# Fitting a minibinder to a phage gp6-like head-tail connector protein

The site on this phage gp6-like head-tail connector protein posed a problem of mixed chemistry. Its largely helical surface placed arginines and a lysine among leucines, an isoleucine and a tyrosine, so a binder had to cover nonpolar side chains while accommodating the positive charges beside them.

Target sequence: MSEDLSSKLLGPIKLHLRVTWESQDSEIKEYIEEGIAYIDGICGESDYSVSGLPRILLKAYCRRAWSGNTSMFEEDYRRQLLRLQHENGVRRLRRKRNE

Starting design, a 94-residue minibinder: SSKGDIEYLKKQKKELKKLAKKAKETGELSEEEIDKIEQILYIVQEKSPEPEIREYLKENADTFIKNLKKIKKNAKDEEAKSASEVIIELIKKL

A model of the two together, with the target as the first chain:
Amino acid sequence: MSEDLSSKLLGPIKLHLRVTWESQDSEIKEYIEEGIAYIDGICGESDYSVSGLPRILLKAYCRRAWSGNTSMFEEDYRRQLLRLQHENGVRRLRRKRNE
Amino acid sequence: SSKGDIEYLKKQKKELKKLAKKAKETGELSEEEIDKIEQILYIVQEKSPEPEIREYLKENADTFIKNLKKIKKNAKDEEAKSASEVIIELIKKL
């Protein structure tokens, strides 16, 4: 019975958005899934199940999606996205060395 | 609005001092306390072009940065540390 990642993140994301009702849970879950795919496409795979920079960026993406426009997300968060990309690249090189 | 965001920043300036002390003493911040830091990040990132918010942040930069550096250094939670670092970097560019 593993709940998928978007369901586990719903509570923290709703807190960030100040959403207290449940009627838009499926809509917010779609934004979470979209955000993960978008950020991973730029930065490589990240672990959103733990606290860290990936969650900060996902929350920012979801806030933009909630407001109806994500088009400036990458430009506005470029520095943080590059940082995550670098961190993920370093992590991937370490795994290759240990394999 | 700018006035609501400035009032929030004034409240969180005082709260950050308490959070910095808590982070130094225990390293532990609650999910709600971490969210307060992240809401500051949102205002600084998204709304700092507004003149009133920009001026307030510039006038109070040293206080925000001092307490955020303590949180960055001492908090155990990586989201709190990362958010604090991002806010510091954004404020320094104002």

All structures and effects on binding were computed rather than measured, with each outcome reflecting how a structure prediction model rated the interface.

In the starting model, binder helix 2 ran from target L15 and H16 past K59 to R63, R64 and Y77. Binder helix 4 reached from the target's S51 loop to R79, Q80 and R83. Each round mutated the template, meaning the best design so far, and was judged against it.

## Round 1: V86F

V86F, in binder helix 4, improved predicted binding. The valine had rested against target Q80 alone, whereas the phenylalanine also reached L53 and R83. Its larger ring probably covered more of the leucine and of the arginine's nonpolar stem. Elsewhere, binder Q45 gained a hydrogen bond to target Q80, the backbone of binder E78 gained one to target S51, and binder E46 settled against target Y77. This variant became the template.

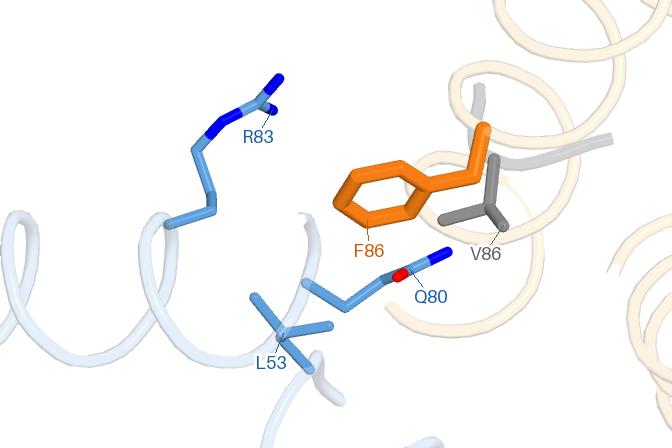
V86F beside target L53, Q80 and R83, with the old side chain in gray, the new one in orange and target residues in blue. Throughout, dashed lines are the polar contacts of just the one model drawn; a bond that most other predictions lack is treated as absent in the text.

## Round 2: D35K/D77N/E79Y

The D35K/D77N/E79Y variant was far inferior by the score and could not be placed reliably on the target. In the template, binder D35 in helix 2 hydrogen-bonded to target H16, binder loop residue D77 did so to target S51, and binder E79 in helix 4 formed a salt bridge with target K59. Removing three acids and adding a lysine plausibly suited this basic surface poorly. The template was kept.

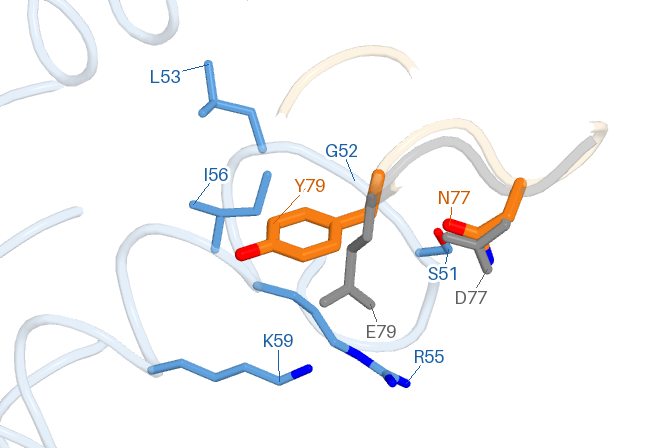
E79Y and D77N, laid onto the template's pose, near target S51, R55, I56 and K59.

## Round 3: D35L/E79D/S82G

With D35L/E79D/S82G, predicted binding was sharply reduced, and no dependable binding mode emerged. Leucine could not supply the hydrogen bond from binder D35 to target H16. Aspartate preserved the charge of binder E79 but may have been too short to reach target K59. Glycine at binder position 82, which had only grazed target I56, might have loosened helix 4. These possibilities were not separated, and none of the mutations was retained.

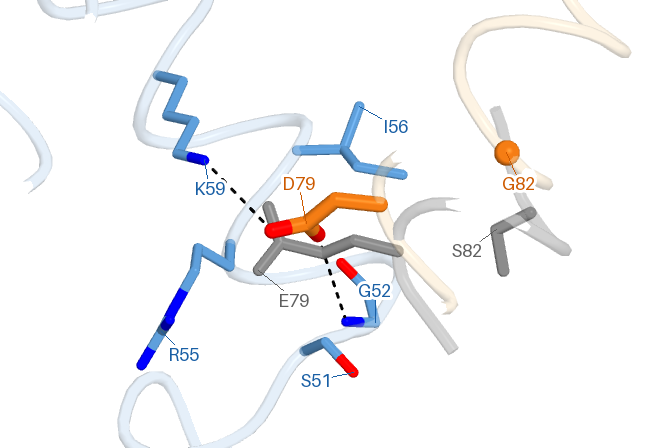
E79D and S82G with target S51, G52, R55, I56 and K59.

## Round 4: E32Y/Q39M/E46Q

E32Y/Q39M/E46Q, all in helix 2, was predicted to be severely damaging and left the binder's position uncertain. Binder E32 had been peripheral, just brushing target L15. Binder Q39, however, had hydrogen-bonded to both the backbone and side chain of target H16, and binder E46 had paired with target R63 and R64. Methionine lacks the amide and glutamine the charge for those roles, so either loss could have mattered. The variant was dropped.

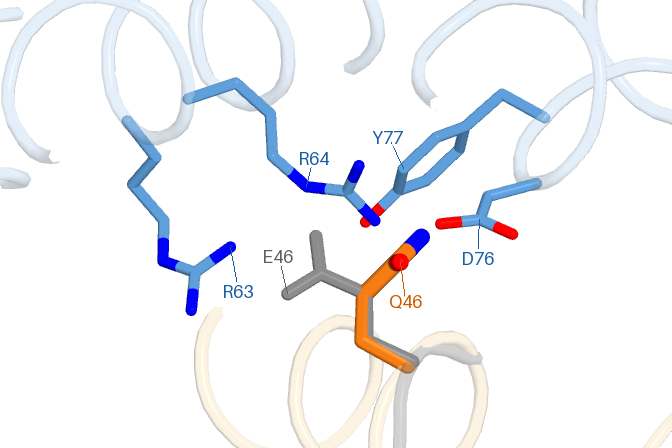
E46Q, superimposed on the template's pose, with target R63, R64, D76 and Y77.

## Round 5: E31Y/D35I/S82G

The modelled interface deteriorated greatly with E31Y/D35I/S82G. In helix 2, binder Y31 kept the glutamate's contact with target L15, lay against P12 and hydrogen-bonded to that proline's backbone. Binder I35 touched target L15 and H16 but lacked the aspartate's hydrogen bond. Binder Q39 also lost a hydrogen bond to target H16, while binder E46 lost its salt bridge with target R63 and sat near the like-charged D76. The added packing apparently did not repay these polar losses, though S82G may have contributed. The template stood.

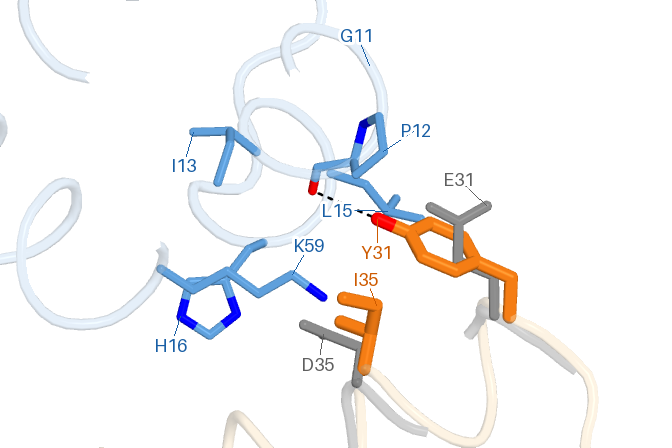
E31Y and D35I near target P12, L15, H16 and K59.

## Round 6: S82N

S82N alone, in helix 4, gave a design predicted to bind far worse, with no trustworthy placement. The binder's serine had made only marginal contact with target I56. Asparagine is bulkier and a poor helix former, but the contacts did not explain so large a decline. The template was unchanged.

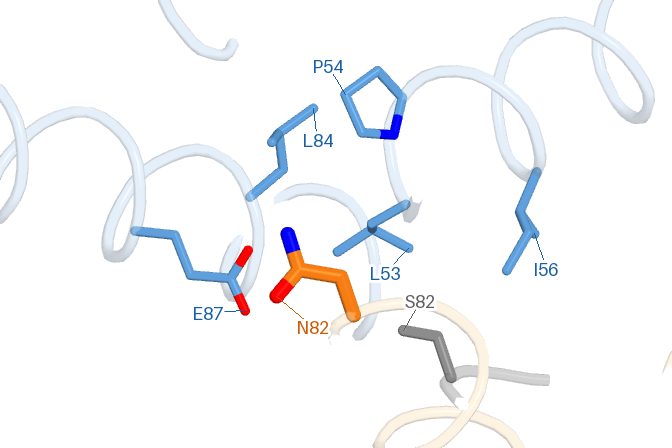
S82N, overlaid on the template's pose, among target L53, P54, I56, L84 and E87.

## Round 7: E38A/E78Q/E79Q

E38A/E78Q/E79Q strongly reduced predicted binding, and the complex was no longer modelled with confidence. Binder E38 in helix 2 and E79 in helix 4 had converged on target K59, each forming a salt bridge. Binder E78 had bonded to target S51 through its backbone, which glutamine could in principle still do. Depriving the lysine of both partners was therefore a likely cause. The mutations were discarded.

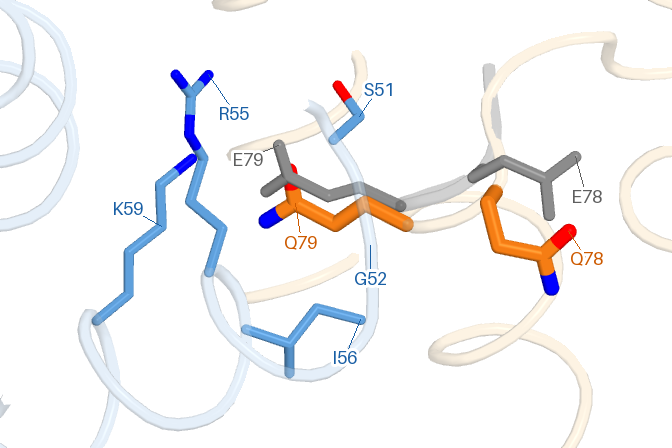
E79Q and E78Q beside target S51, G52, R55, I56 and K59.

## Round 8: Y42L/E46K/S82T

By the score, Y42L/E46K/S82T was greatly inferior, and its docking was uncertain. In the template, binder Y42 in helix 2 lay among target H16, I56, A60, R63 and Y77 and hydrogen-bonded to the I56 backbone. Leucine offered less reach and no hydroxyl. Lysine in place of binder E46 would presumably have been repelled by target R63 and R64. The share of binder T82, a branched residue at a site near target I56, remained unknown. Nothing was carried forward.

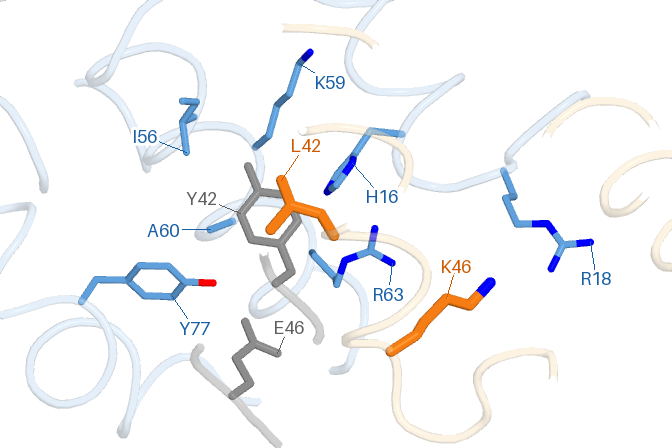
Y42L and E46K with target H16, I56, A60, R63 and Y77.

## Round 9: E52K/S82N/I87T

The combination E52K/S82N/I87T was predicted to be advantageous. Binder positions 52, in helix 3, and 87, in helix 4, had no persistent target contact before or after. Binder N82 skimmed target L53 and R83 as well as I56, and binder E46 lost its packing against target R64. These contacts did not account for the gain. Since S82N alone had been very damaging on the same template, one or both companions evidently changed its effect, perhaps by altering how helix 4 sat. All three mutations entered the template.

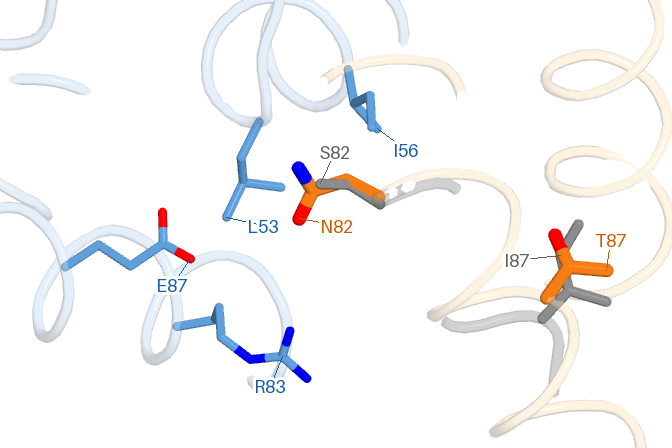
S82N and I87T with target L53, I56, R83 and E87.

## Round 10: Y42D/E79R

Y42D/E79R made the modelled interface deteriorate severely. Binder D42 exchanged the tyrosine's packing against target R63 for a salt bridge and added a hydrogen bond to target H16. Binder R79 still bonded to target S51, but now placed a positive charge beside R55 and K59, where glutamate had paired with the lysine.

Binder E31 switched from target L15 to a salt bridge with K59, and binder Q39 and Q45 lost hydrogen bonds to target H16 and Q80, respectively. Repulsion and loss of the ring probably outweighed the new ion pairs. The template was retained.

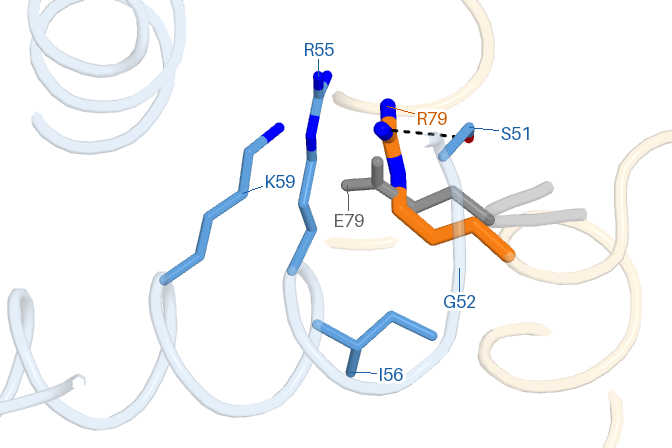
E79R near target S51, G52, R55, I56 and K59.

## Round 11: D35S

Predicted binding was reduced by the single helix 2 mutation D35S. Binder S35 still touched target L15, but the hydrogen bond to H16 and the salt bridge with R18 disappeared. Binder E46 also came close to the negative charge of target D76. The result suggested that the carboxylate supplied something a short, neutral hydroxyl could not, and D35 stayed in the template.

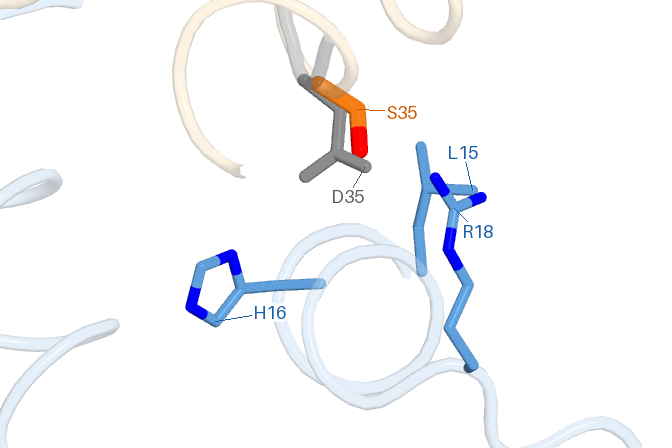
D35S beside target L15, H16 and R18.

## Round 12: D5H/A75S

The D5H/A75S variant was superior by the score. Neither binder position 5, in helix 1, nor position 75, in a loop, made lasting contact with the target in either form. An indirect effect on the binder's conformation was possible, but the contacts offered no explanation. Both mutations were carried into the new template.

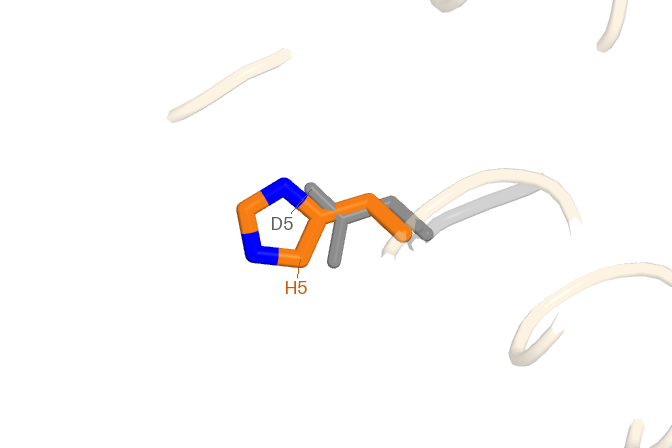
D5H on the binder, with no target residue near enough to be drawn.

## Round 13: D77T/E89Q

With D77T/E89Q, the design was predicted to bind worse. Threonine at binder loop position 77 lost the hydrogen bond to target S51, and binder Q89 in helix 4 held target R83 by a hydrogen bond instead of a salt bridge. Binder L41 and Y42 gained contacts with target I56, but binder E31 left target P12, binder D35 lost its bond to target H16, and binder E38 lost its packing against target K59. Weaker polar anchoring at both ends of helix 4 may have shifted the whole binder. The pair was not kept.

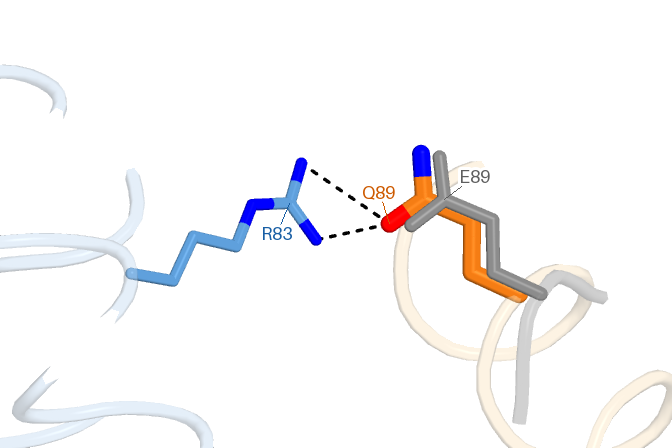
E89Q and target R83, with the old binder laid onto the new pose.

## Round 14: S2T

S2T left predicted binding essentially unchanged. Neither serine nor threonine at the start of binder helix 1 engaged the target consistently, so the extra methyl group presumably had little to act on. The template kept its serine.

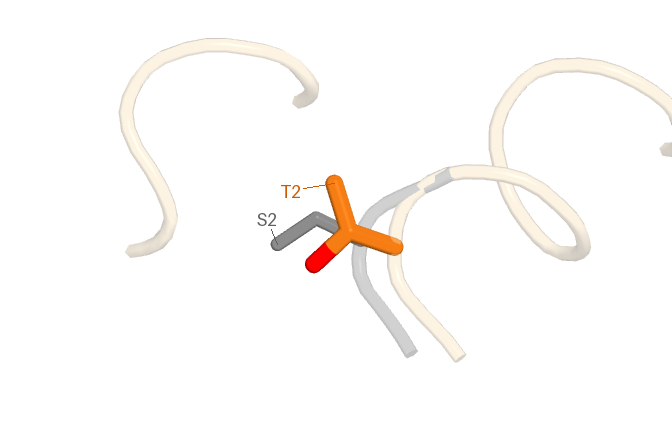
S2T on the binder, with no target residue within drawing range.

## Round 15: Q39T/E79T/F86Q

Q39T/E79T/F86Q was predicted to be highly damaging and yielded no credible arrangement of the complex. Threonine was probably too short to reproduce the hydrogen bonds from binder Q39 to target H16, and at binder position 79 it had no charge to offer target K59. Glutamine replaced the binder ring that had covered target L53, Q80 and R83. With three contact patches altered together, no one mutation could be blamed, and the variant was set aside.

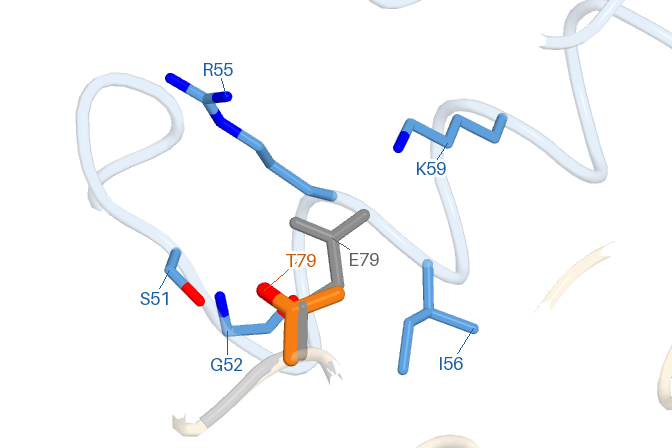
E79T, placed on the template's pose, near target S51, R55, I56 and K59.

## Round 16: A23V/F86M

A23V/F86M was inferior by the score. Binder position 23, in helix 1, had no regular target contact with either side chain. Binder M86 kept target Q80 and picked up I56, but gave up L53 and R83. A flexible thioether seemed to cover this patch less well than a flat ring, in line with round 1, although an effect of A23V could not be excluded. The template remained in place.

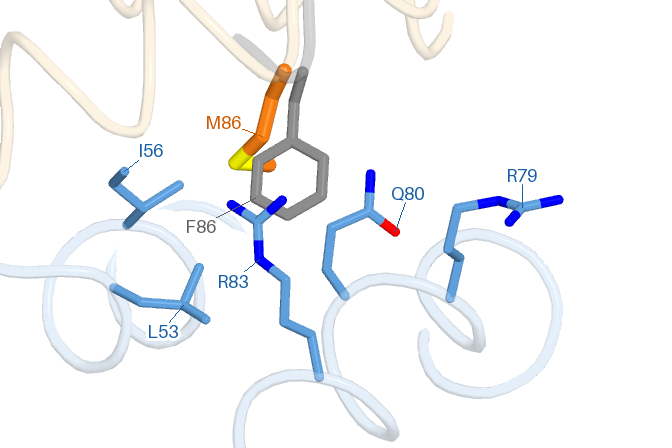
F86M among target L53, I56, R79, Q80 and R83.

## Round 17: E79D/F86Q/K93L

Under E79D/F86Q/K93L, predicted binding was greatly reduced, and the binder's orientation was unresolved. Of these helix 4 mutations, K93L removed a positive charge near target R79, which would ordinarily ease repulsion. Any such benefit was presumably overwhelmed by shortening the acid that met target K59, removing the ring over target L53 and R83, or both. None was adopted.

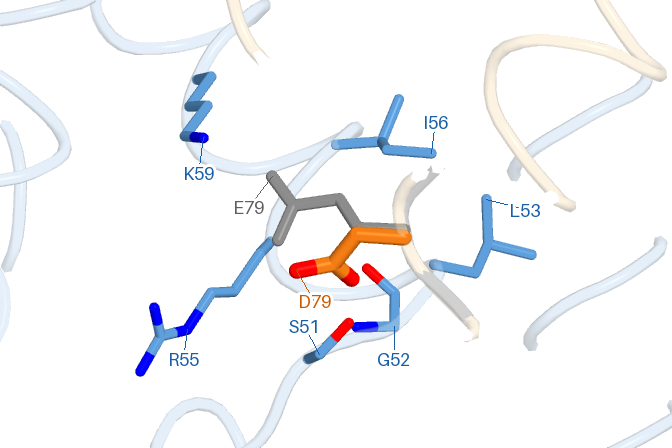
E79D, laid over the template's pose, with target S51, R55, I56 and K59.

## Round 18: E46R/F86Y

The E46R/F86Y design was predicted to bind much worse and found no well-defined seat on the target. Binder E46 had formed a salt bridge with target R64 and a hydrogen bond with Y77, so arginine likely turned attraction into repulsion. Tyrosine preserved the ring at binder position 86 but added a hydroxyl, whose effect could not be separated from the charge reversal. The template was kept.

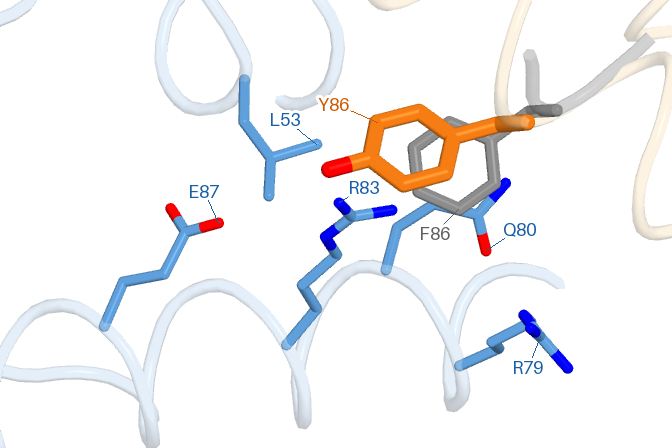
F86Y beside target L53, R79, Q80, R83 and E87.

## The resulting design

The best design overall was the template from round 12, carrying D5H/E52K/A75S/S82N/V86F/I87T. It was far superior to the starting design by the score, and its interface was predicted with confidence.

Final sequence: SSKGHIEYLKKQKKELKKLAKKAKETGELSEEEIDKIEQILYIVQEKSPEPKIREYLKENADTFIKNLKKIKKNSKDEEAKNASEFTIELIKKL

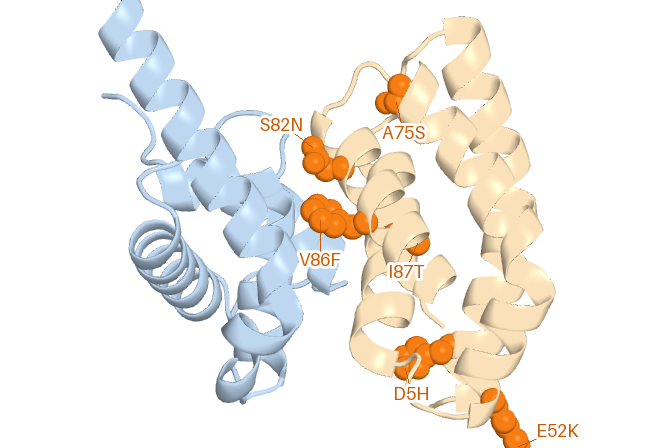
The whole final complex, with the target in pale blue, the binder in pale orange and side chains that differ from the start as orange spheres.

## What the predictions favored for this target

The predictions favored an acidic binder face matched to the target's basic residues. On helix 2, binder D35 met target H16 and R18, binder E38 met target K59, and binder E46 met target R64 and Y77. On helix 4, binder E79 also paired with target K59, while binder E85 and E89 paired with target R83. Among these acids, only D35 was tested alone. Every replacement of binder E46 or E79, including the shorter E79D, came with a large predicted loss, but always alongside other mutations.

Around those charges, the preferred designs kept an amide at binder Q39 for target H16, an aromatic ring at binder Y42 against target R63, and a hydrogen bond from binder D77 to target S51. The one isolated gain came from phenylalanine at binder position 86, spanning target L53, Q80 and R83. Other gains involved positions with little or no target contact, and S82N showed that such effects could depend on accompanying mutations.

The changes to avoid, by these predictions, were positive charges at binder positions 35, 46 and 79, neutralized or shortened interface acids, and extra nonpolar contact gained at the cost of hydrogen bonds to target H16.